Biochemist: Which surface of the target does this antibody Fv cover?

Structural biologist: It covers a helical face and the neighbouring strands and loops of a bacterial HicB-like antitoxin domain. The heavy chain lies mostly along the helix, the light chain over the strands. Every structure and binding effect we discuss is computed, not measured.

Biochemist: Here are the sequences, numbered sequentially along each chain rather than by an antibody scheme.

Target: MTKSYTYRTIIEPDGKFFHGYVPALSGCHTFGKTIAETKRHLKDAIEVYIESLIQEKKIIPSDASFESFETVSFPYPHKVYA

Starting antibody: VH: QVQLQQPGTDLVKPGASVKLSCKASGYGVDRFFMHWVKQRPGQGLEWIGNISLRYGGVNQNEKFKNKATLTVDKSSSTAYMHLSSLTSEDSAVYYCAIPNGDHNYWGQGTTLTVSS VL: DIVMTQSQKFMSTSVGDRVSVTCKASQNVRNFLAWYQQKPGQSPKALIYSASTRHSGVPDRFTGSGSGTDFTLTISDVQSEDLTEYFCEQTGHLPFTFGGGTKLEIK

Backbone model:
Amino acid sequence: MTKSYTYRTIIEPDGKFFHGYVPALSGCHTFGKTIAETKRHLKDAIEVYIESLIQEKKIIPSDASFESFETVSFPYPHKVYA
Amino acid sequence: QVQLQQPGTDLVKPGASVKLSCKASGYGVDRFFMHWVKQRPGQGLEWIGNISLRYGGVNQNEKFKNKATLTVDKSSSTAYMHLSSLTSEDSAVYYCAIPNGDHNYWGQGTTLTVSS
Amino acid sequence: DIVMTQSQKFMSTSVGDRVSVTCKASQNVRNFLAWYQQKPGQSPKALIYSASTRHSGVPDRFTGSGSGTDFTLTISDVQSEDLTEYFCEQTGHLPFTFGGGTKLEIK
Repeated sequence: MTKSYTYRTIIEPDGKFFHGYVPALSGCHTFGKTIAETKRHLKDAIEVYIESLIQEKKIIPSDASFESFETVSFPYPHKVYA
Repeated sequence: QVQLQQPGTDLVKPGASVKLSCKASGYGVDRFFMHWVKQRPGQGLEWIGNISLRYGGVNQNEKFKNKATLTVDKSSSTAYMHLSSLTSEDSAVYYCAIPNGDHNYWGQGTTLTVSS
Repeated sequence: DIVMTQSQKFMSTSVGDRVSVTCKASQNVRNFLAWYQQKPGQSPKALIYSASTRHSGVPDRFTGSGSGTDFTLTISDVQSEDLTEYFCEQTGHLPFTFGGGTKLEIK
């Protein structure tokens, strides 16, 4: 029997790299040169994080959050460069 | 249980190159990044970079981009750091480490001496 | 690069005391902050990760606190084996950077 755990991940630009982290798993994060690479690294990071919690018989956090994106617009003075 | 094995010392001449090794062992160890850290007396600890043991992807401190090259032999989970154009400033202890939360492992360090 | 400052290079204390080692980041590193202990001639040993989570096997007298830019490692009931050097490390931004270290000495 396989038990699956699903978590939201956030990947942000950080200079020429990307920083990926898992909001529901404090301290679970990684880096990569592309979004795709960072996503792969995050999967590995989640696996070792959960494995550690299982070995220590700790509660495994769940992630039941919903996300949405909202756009708002304001009048804004801006400069137009050539 | 993860173990990191490094050679203890290396003595090299200025201008030469050296390839430092770090063999990682343990179940599932390839899911980790191997990190390299330089320690000189009075200069503290410097992060050189890391490499994915599974994928070979490198994140490297720009300070070391022309000094250090990180590679991995994925089949043996052995990480390598090639240091070029050695000077006395490169004399240090070089650690490999897996500092991944509660999976925090350090090699014994390789003491590199660059002496004419 | 994010500069990690441990303003006290040396701190004097006595066995049984409570001592606090501080670490300040030049930019927000959230909770991506670790504390290490290093004894002479040895590799660093992890004490705290995620600013406040104690590594397995680390005594309860070691406590990490803070977030953002200001962090503290507190050692309660200091033992003789604790009179050594402590480093913070931020892992929230590349390149990772270490504090300069704080050495605890007998008063």

Each candidate is compared with the template, the best design so far. What does aspartate in place of light-chain Ser50, in CDR-L2, do?

Structural biologist: Predicted binding is weaker. Serine only grazes target Ser26 and Gly27, whereas aspartate hydrogen-bonds to both, but light-chain Arg30 stops packing against target Tyr21. The new bonds may not repay the cost of drawing a charge out of water.

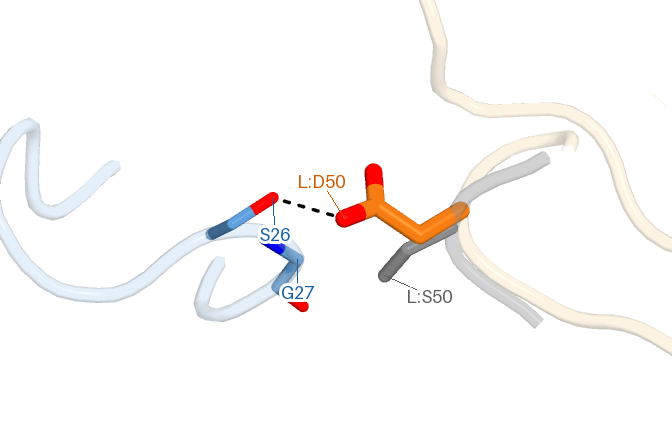
Aspartate in place of light-chain Ser50 beside target Ser26 and Gly27, with the old side chain gray, the new one orange and the target blue. The close-ups each come from a single predicted structure, whose polar contacts are dashed; the text follows the consensus of the predictions, so the two can differ.

Biochemist: What about arginine in place of heavy-chain Ser52 with leucine in place of Arg54, both in CDR-H2?

Structural biologist: The pair weakens predicted binding. Leu54 gives up the salt bridge to target Asp44. Arg52 takes it over and hydrogen-bonds to target His41, which serine only brushed. Despite gains elsewhere, heavy-chain Arg31 loses its salt bridge to target Glu51, so the relocated charge seems an imperfect substitute.

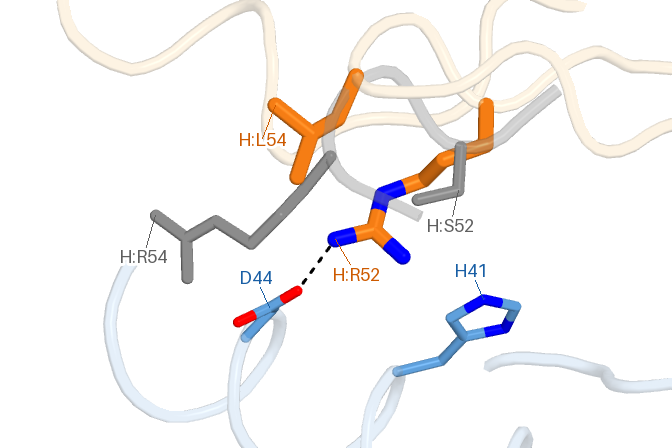
Arginine in place of heavy-chain Ser52 and leucine in place of Arg54, with target His41 and Asp44.

Biochemist: And leucine in place of heavy-chain His103, in CDR-H3?

Structural biologist: Predicted binding is stronger, and this becomes the template. Histidine rests against target Ser52, while leucine has no lasting contact. Light-chain Ser56 gains a hydrogen bond to target Lys58, and light-chain Arg30 loses one to target His19. These contacts don't clearly explain the gain.

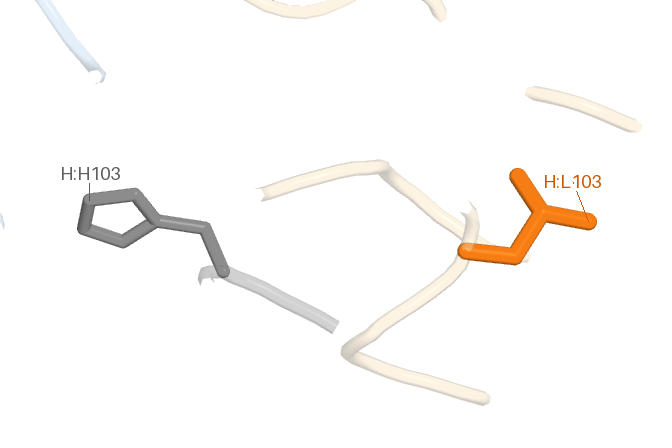
Leucine in place of heavy-chain His103, with the old binder laid onto the new pose and no target residue close enough to draw.

Biochemist: What happens with leucine in place of heavy-chain Arg54 alone?

Structural biologist: Predicted binding is far weaker. The salt bridge to target Asp44 disappears, and heavy-chain Arg31 stops packing on that residue too. Leucine cannot partner a carboxylate. Arg52 may have cushioned this loss earlier, though the template differed.

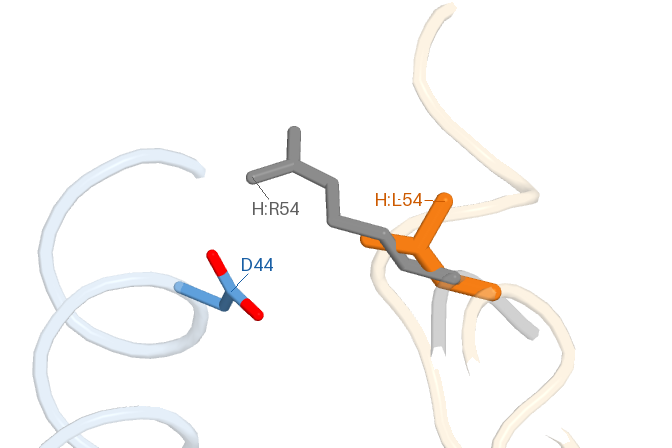
Leucine in place of heavy-chain Arg54, with target Asp44.

Biochemist: How about leucine in place of heavy-chain Phe33, in CDR-H1, with isoleucine in place of light-chain Gly92, in CDR-L3?

Structural biologist: That candidate is predicted to bind much more weakly. In the template, Phe33 lies against target His41 and the Gly92 backbone hydrogen-bonds to target His19. The candidate has no reliable placement, so its contacts can't tell us which mutation matters.

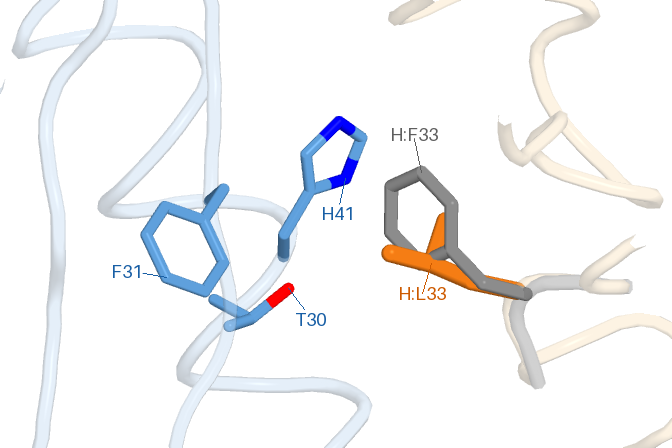
Leucine in place of heavy-chain Phe33, laid onto the earlier design's pose, with target Thr30, Phe31 and His41.

Biochemist: And isoleucine in place of light-chain Gly92 by itself?

Structural biologist: Again predicted binding is far weaker, with no trustworthy pose, so this mutation alone suffices. Glycine probably allows the close approach or backbone shape needed to reach target His19, which a branched side chain would hinder.

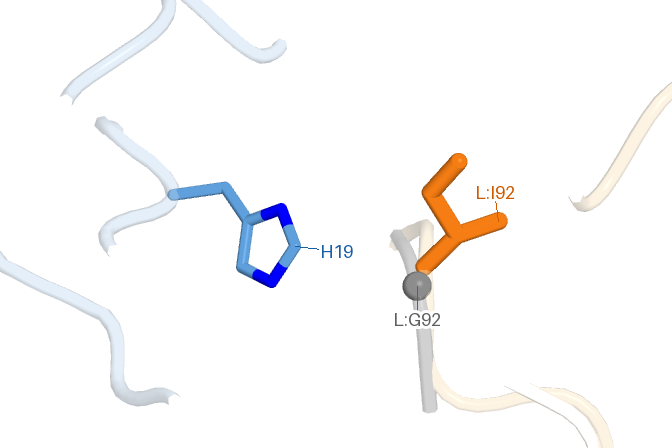
Isoleucine in place of light-chain Gly92, with target His19.

Biochemist: What of proline in place of light-chain Phe96, in the same loop?

Structural biologist: Weaker binding is predicted. Phenylalanine packs against target Phe31, and proline doesn't. Heavy-chain Asn59 picks up contacts there, but light-chain Gly92 loses its bond to target His19. Proline likely both removes aromatic packing and alters the loop.

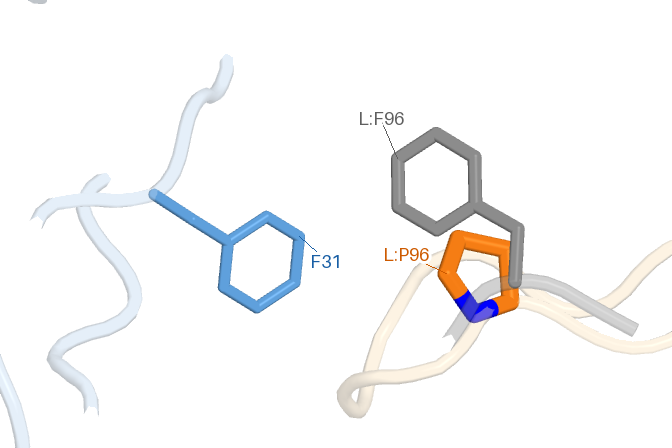
Proline in place of light-chain Phe96, with target Phe31.

Biochemist: Suppose we have histidine in place of heavy-chain Leu103, with isoleucine in place of light-chain Thr91 in CDR-L3?

Structural biologist: Together they make predicted binding weaker. Histidine adds hydrogen bonds to target Ser52 and the Val48 backbone, and isoleucine packs on target His29, which threonine hardly reached. Yet the light-chain Gly92 bond to target His19 goes again. That may matter, but neither mutation can be singled out.

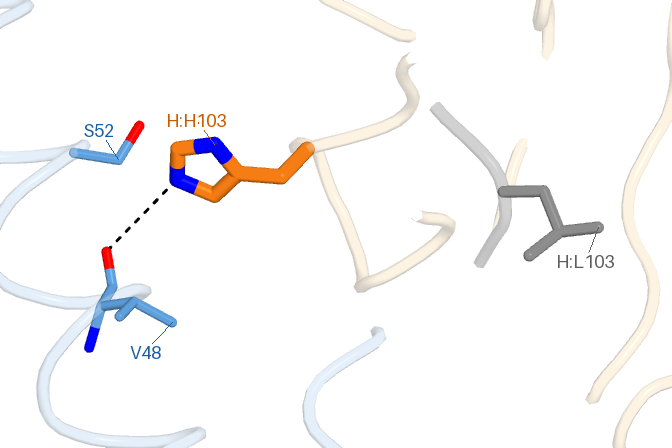
Histidine in place of heavy-chain Leu103, with the old binder laid onto the new pose, beside target Val48 and Ser52.

Biochemist: What does leucine in place of heavy-chain Phe32, in CDR-H1, do?

Structural biologist: It strengthens predicted binding and joins the template. Both side chains pack on target Val48, but now heavy-chain Arg54 also packs on target Asp44, heavy-chain Asn100 hydrogen-bonds to the target Ala45 backbone, and light-chain Thr53 bonds to target Ser26. The smaller hydrophobic group may let neighbouring loops settle closer.

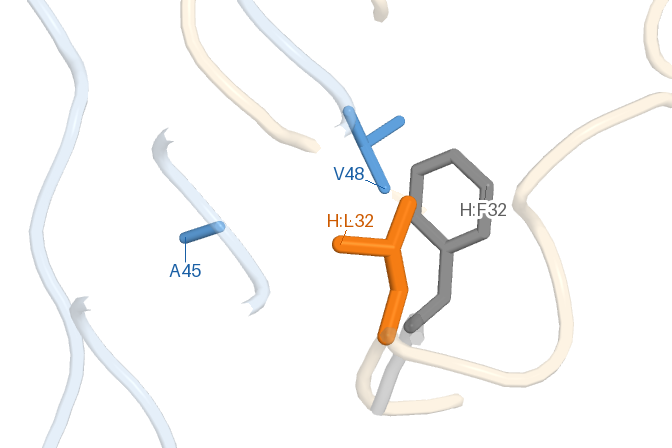
Leucine in place of heavy-chain Phe32, with target Ala45 and Val48.

Biochemist: And threonine in place of heavy-chain Asp102, in CDR-H3, with phenylalanine in place of light-chain Tyr49, in the framework?

Structural biologist: Predicted binding comes out weaker. Threonine contacts target Tyr49 and Ser52 and avoids aspartate's like-charge encounter with target Glu56, but forfeits a salt bridge to target Lys58. Phenylalanine keeps tyrosine's packing on target Gly27 but not Ser26. Heavy-chain Asn100 also loses its backbone partner. Either mutation could be responsible.

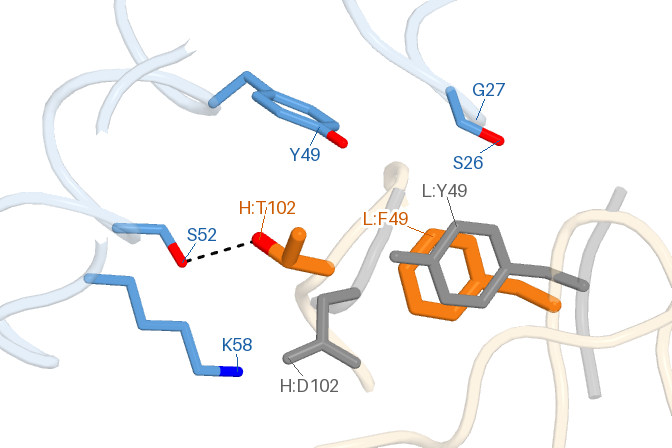
Threonine in place of heavy-chain Asp102 and phenylalanine in place of light-chain Tyr49, with target Ser26, Gly27, Tyr49, Ser52 and Lys58.

Biochemist: What about threonine in place of heavy-chain Asn100, also in CDR-H3?

Structural biologist: This too is predicted to bind more weakly. Asparagine bonds to the target Ala45 backbone and packs on Ala45 and Tyr49, while threonine merely skims target Gly27. Light-chain Thr91 also loses a hydrogen bond to target His29. Threonine may fill this space poorly.

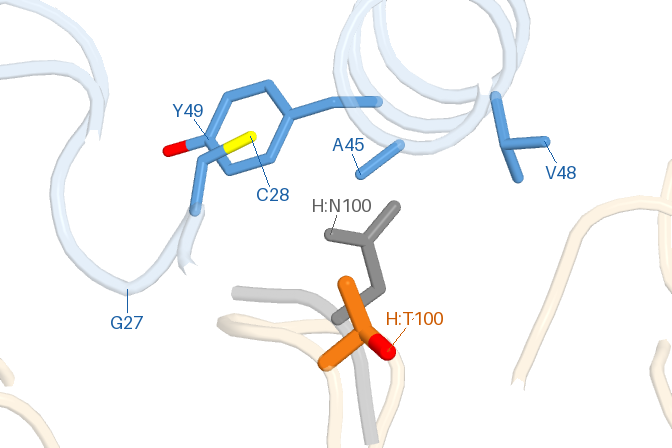
Threonine in place of heavy-chain Asn100, with target Gly27, Cys28, Ala45, Val48 and Tyr49.

Biochemist: How does aspartate in place of heavy-chain Gly28, in CDR-H1, fare with arginine in place of light-chain Leu94, in CDR-L3?

Structural biologist: Predicted binding is much weaker. Where glycine just brushed target Val48, aspartate brings negative charge near target Glu51. Arginine keeps leucine's backbone bond to target Asp14 and its packing on target Phe17 and Phe31, but puts a charge on a hydrophobic patch. Both are plausible penalties, and neither is isolated.

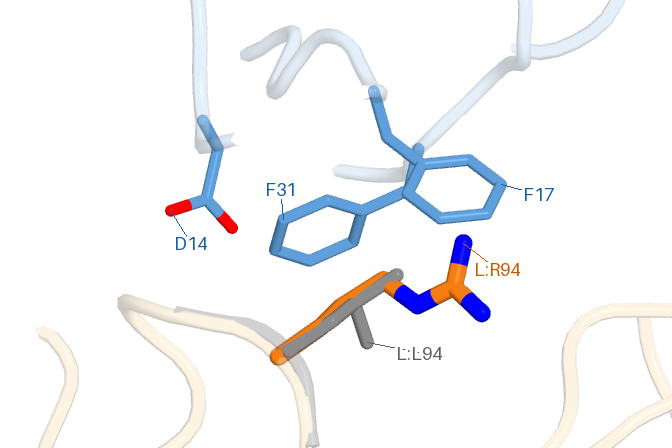
Arginine in place of light-chain Leu94, with target Asp14, Phe17 and Phe31.

Biochemist: And tryptophan in place of heavy-chain Tyr27, in CDR-H1, with serine in place of light-chain Thr91?

Structural biologist: Predicted binding is about the same, so the template stays. Tryptophan retains the packing on target Glu51 and adds Val48, while serine preserves the hydrogen bond to target His29. Both appear to do their predecessors' jobs.

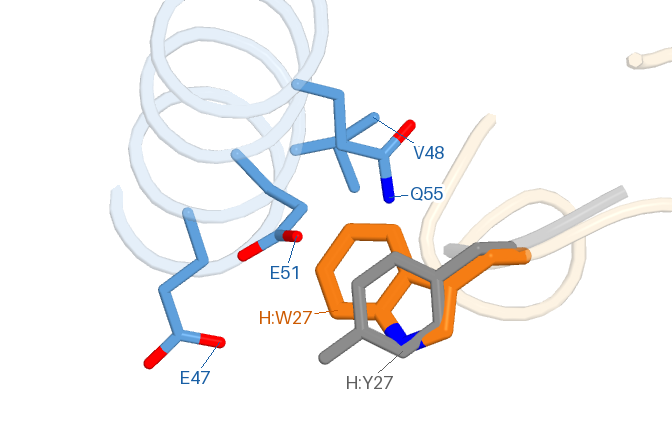
Tryptophan in place of heavy-chain Tyr27, with target Glu47, Val48, Glu51 and Gln55.

Biochemist: What about serine in place of heavy-chain Phe33 with glutamate in place of heavy-chain Gly57, in CDR-H2?

Structural biologist: Stronger binding is predicted, and both enter the template. Serine drops the packing on target His41, which heavy-chain Ser52 takes up. Where glycine had no steady contact, glutamate forms a salt bridge with target Arg40 and a hydrogen bond to His41, despite lying against the like-charged target Glu37. Heavy-chain Tyr55 also gains a bond to target Asp44. This polar network plausibly helps, but the credit belongs to the pair.

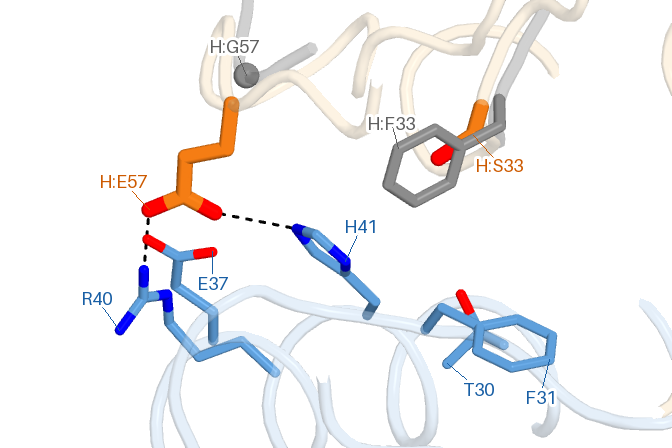
Glutamate in place of heavy-chain Gly57 and serine in place of Phe33, with target Thr30, Phe31, Glu37, Arg40 and His41.

Biochemist: On this template, what does histidine in place of heavy-chain Leu103 do alone?

Structural biologist: Predicted binding is essentially unchanged, and leucine stays. Leucine's packing on target Ser52 gives way to a hydrogen bond with target Glu56, while heavy-chain Leu32 and Asn100 lose contacts with target Ala45. Leucine's earlier advantage seems to depend on its surroundings.

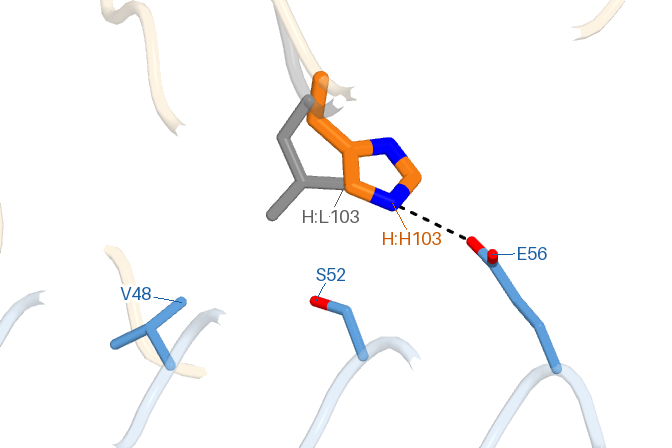
Histidine in place of heavy-chain Leu103, with target Val48, Ser52 and Glu56.

Biochemist: And isoleucine in place of heavy-chain Asn100?

Structural biologist: There is little change in predicted binding, and asparagine is kept. Isoleucine loses the bond to target Ala45 and only lightly touches target Gly27, Cys28, His29 and Tyr49, while heavy-chain Leu103 gains packing on target Val48. That bond is apparently dispensable here, and the contacts don't settle why threonine fared worse on the earlier template.

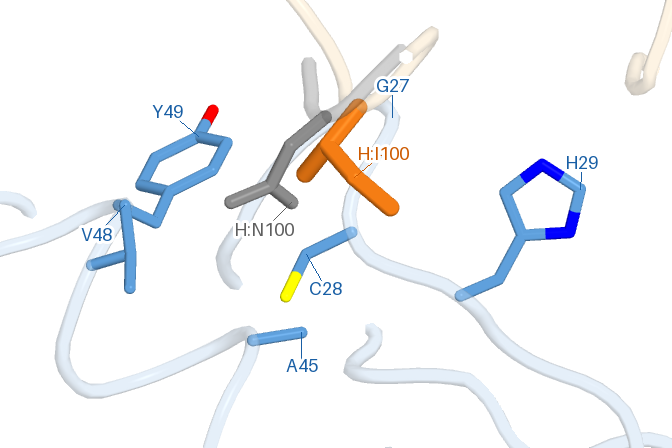
Isoleucine in place of heavy-chain Asn100, with target Gly27, Cys28, His29, Ala45, Val48 and Tyr49.

Biochemist: What about asparagine in place of light-chain Ser50?

Structural biologist: Predicted binding holds level, so serine remains. By now serine hydrogen-bonds to target Ser26 and the Gly27 backbone, and asparagine keeps only the Ser26 bond. Alongside the aspartate result, this suggests a preference for neutral polar groups.

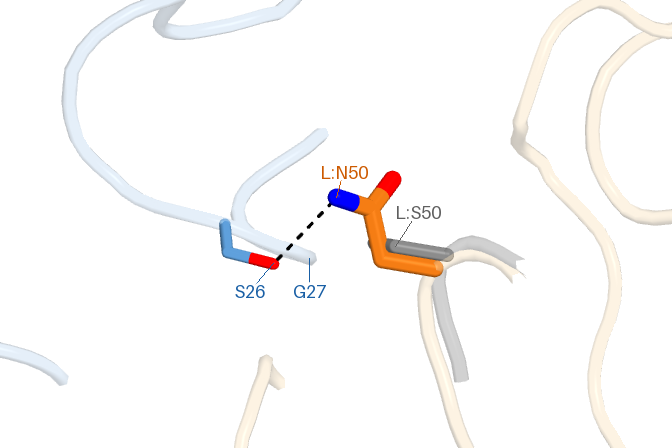
Asparagine in place of light-chain Ser50, with target Ser26 and Gly27.

Biochemist: Which design is best overall?

Structural biologist: The one carrying heavy-chain Leu32, Ser33, Glu57 and Leu103, with the light chain unchanged. Its predicted binding is far stronger than the starting antibody's, and its interface is modelled with confidence.

Final antibody: VH: QVQLQQPGTDLVKPGASVKLSCKASGYGVDRLSMHWVKQRPGQGLEWIGNISLRYGEVNQNEKFKNKATLTVDKSSSTAYMHLSSLTSEDSAVYYCAIPNGDLNYWGQGTTLTVSS VL: DIVMTQSQKFMSTSVGDRVSVTCKASQNVRNFLAWYQQKPGQSPKALIYSASTRHSGVPDRFTGSGSGTDFTLTISDVQSEDLTEYFCEQTGHLPFTFGGGTKLEIK

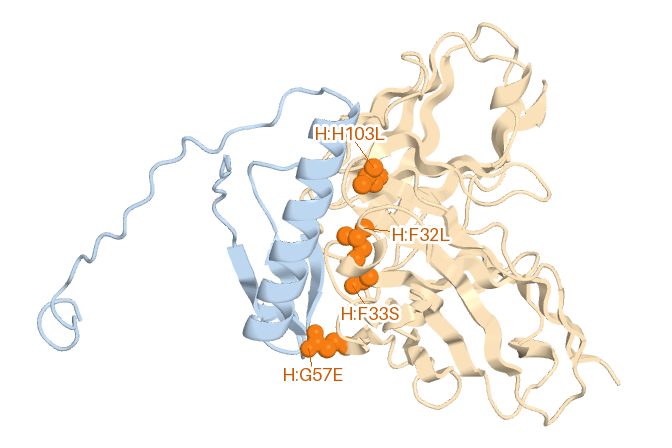
The whole final complex, with the target pale blue, the binder pale orange and side chains that differ from the start as orange spheres.

Biochemist: So what does this target want from a binder?

Structural biologist: Along the helix, the predictions favor complementary charges: heavy-chain Arg54 at target Asp44, Arg31 at target Glu47 and Glu51, and Glu57, accompanied by Ser33, at target Arg40 and His41. They prefer leucine to phenylalanine at heavy-chain 32, against target Ala45 and Val48, while heavy-chain 100 and 103 allow some variety.

Over the strands, they favor hydrophobic light-chain Leu94 and Phe96 on the target's Phe17 and Phe31 patch, and glycine at light-chain 92 beside target His19. Light-chain 50 suits a neutral polar side chain.

They argue against removing the positive partner of target Asp44, or placing a branched residue at light-chain 92, proline at 96 or aspartate at 50. On evidence from paired mutations only, they also discourage an acid near target Glu51, a charge on the aromatic patch, and giving up the salt bridge to target Lys58.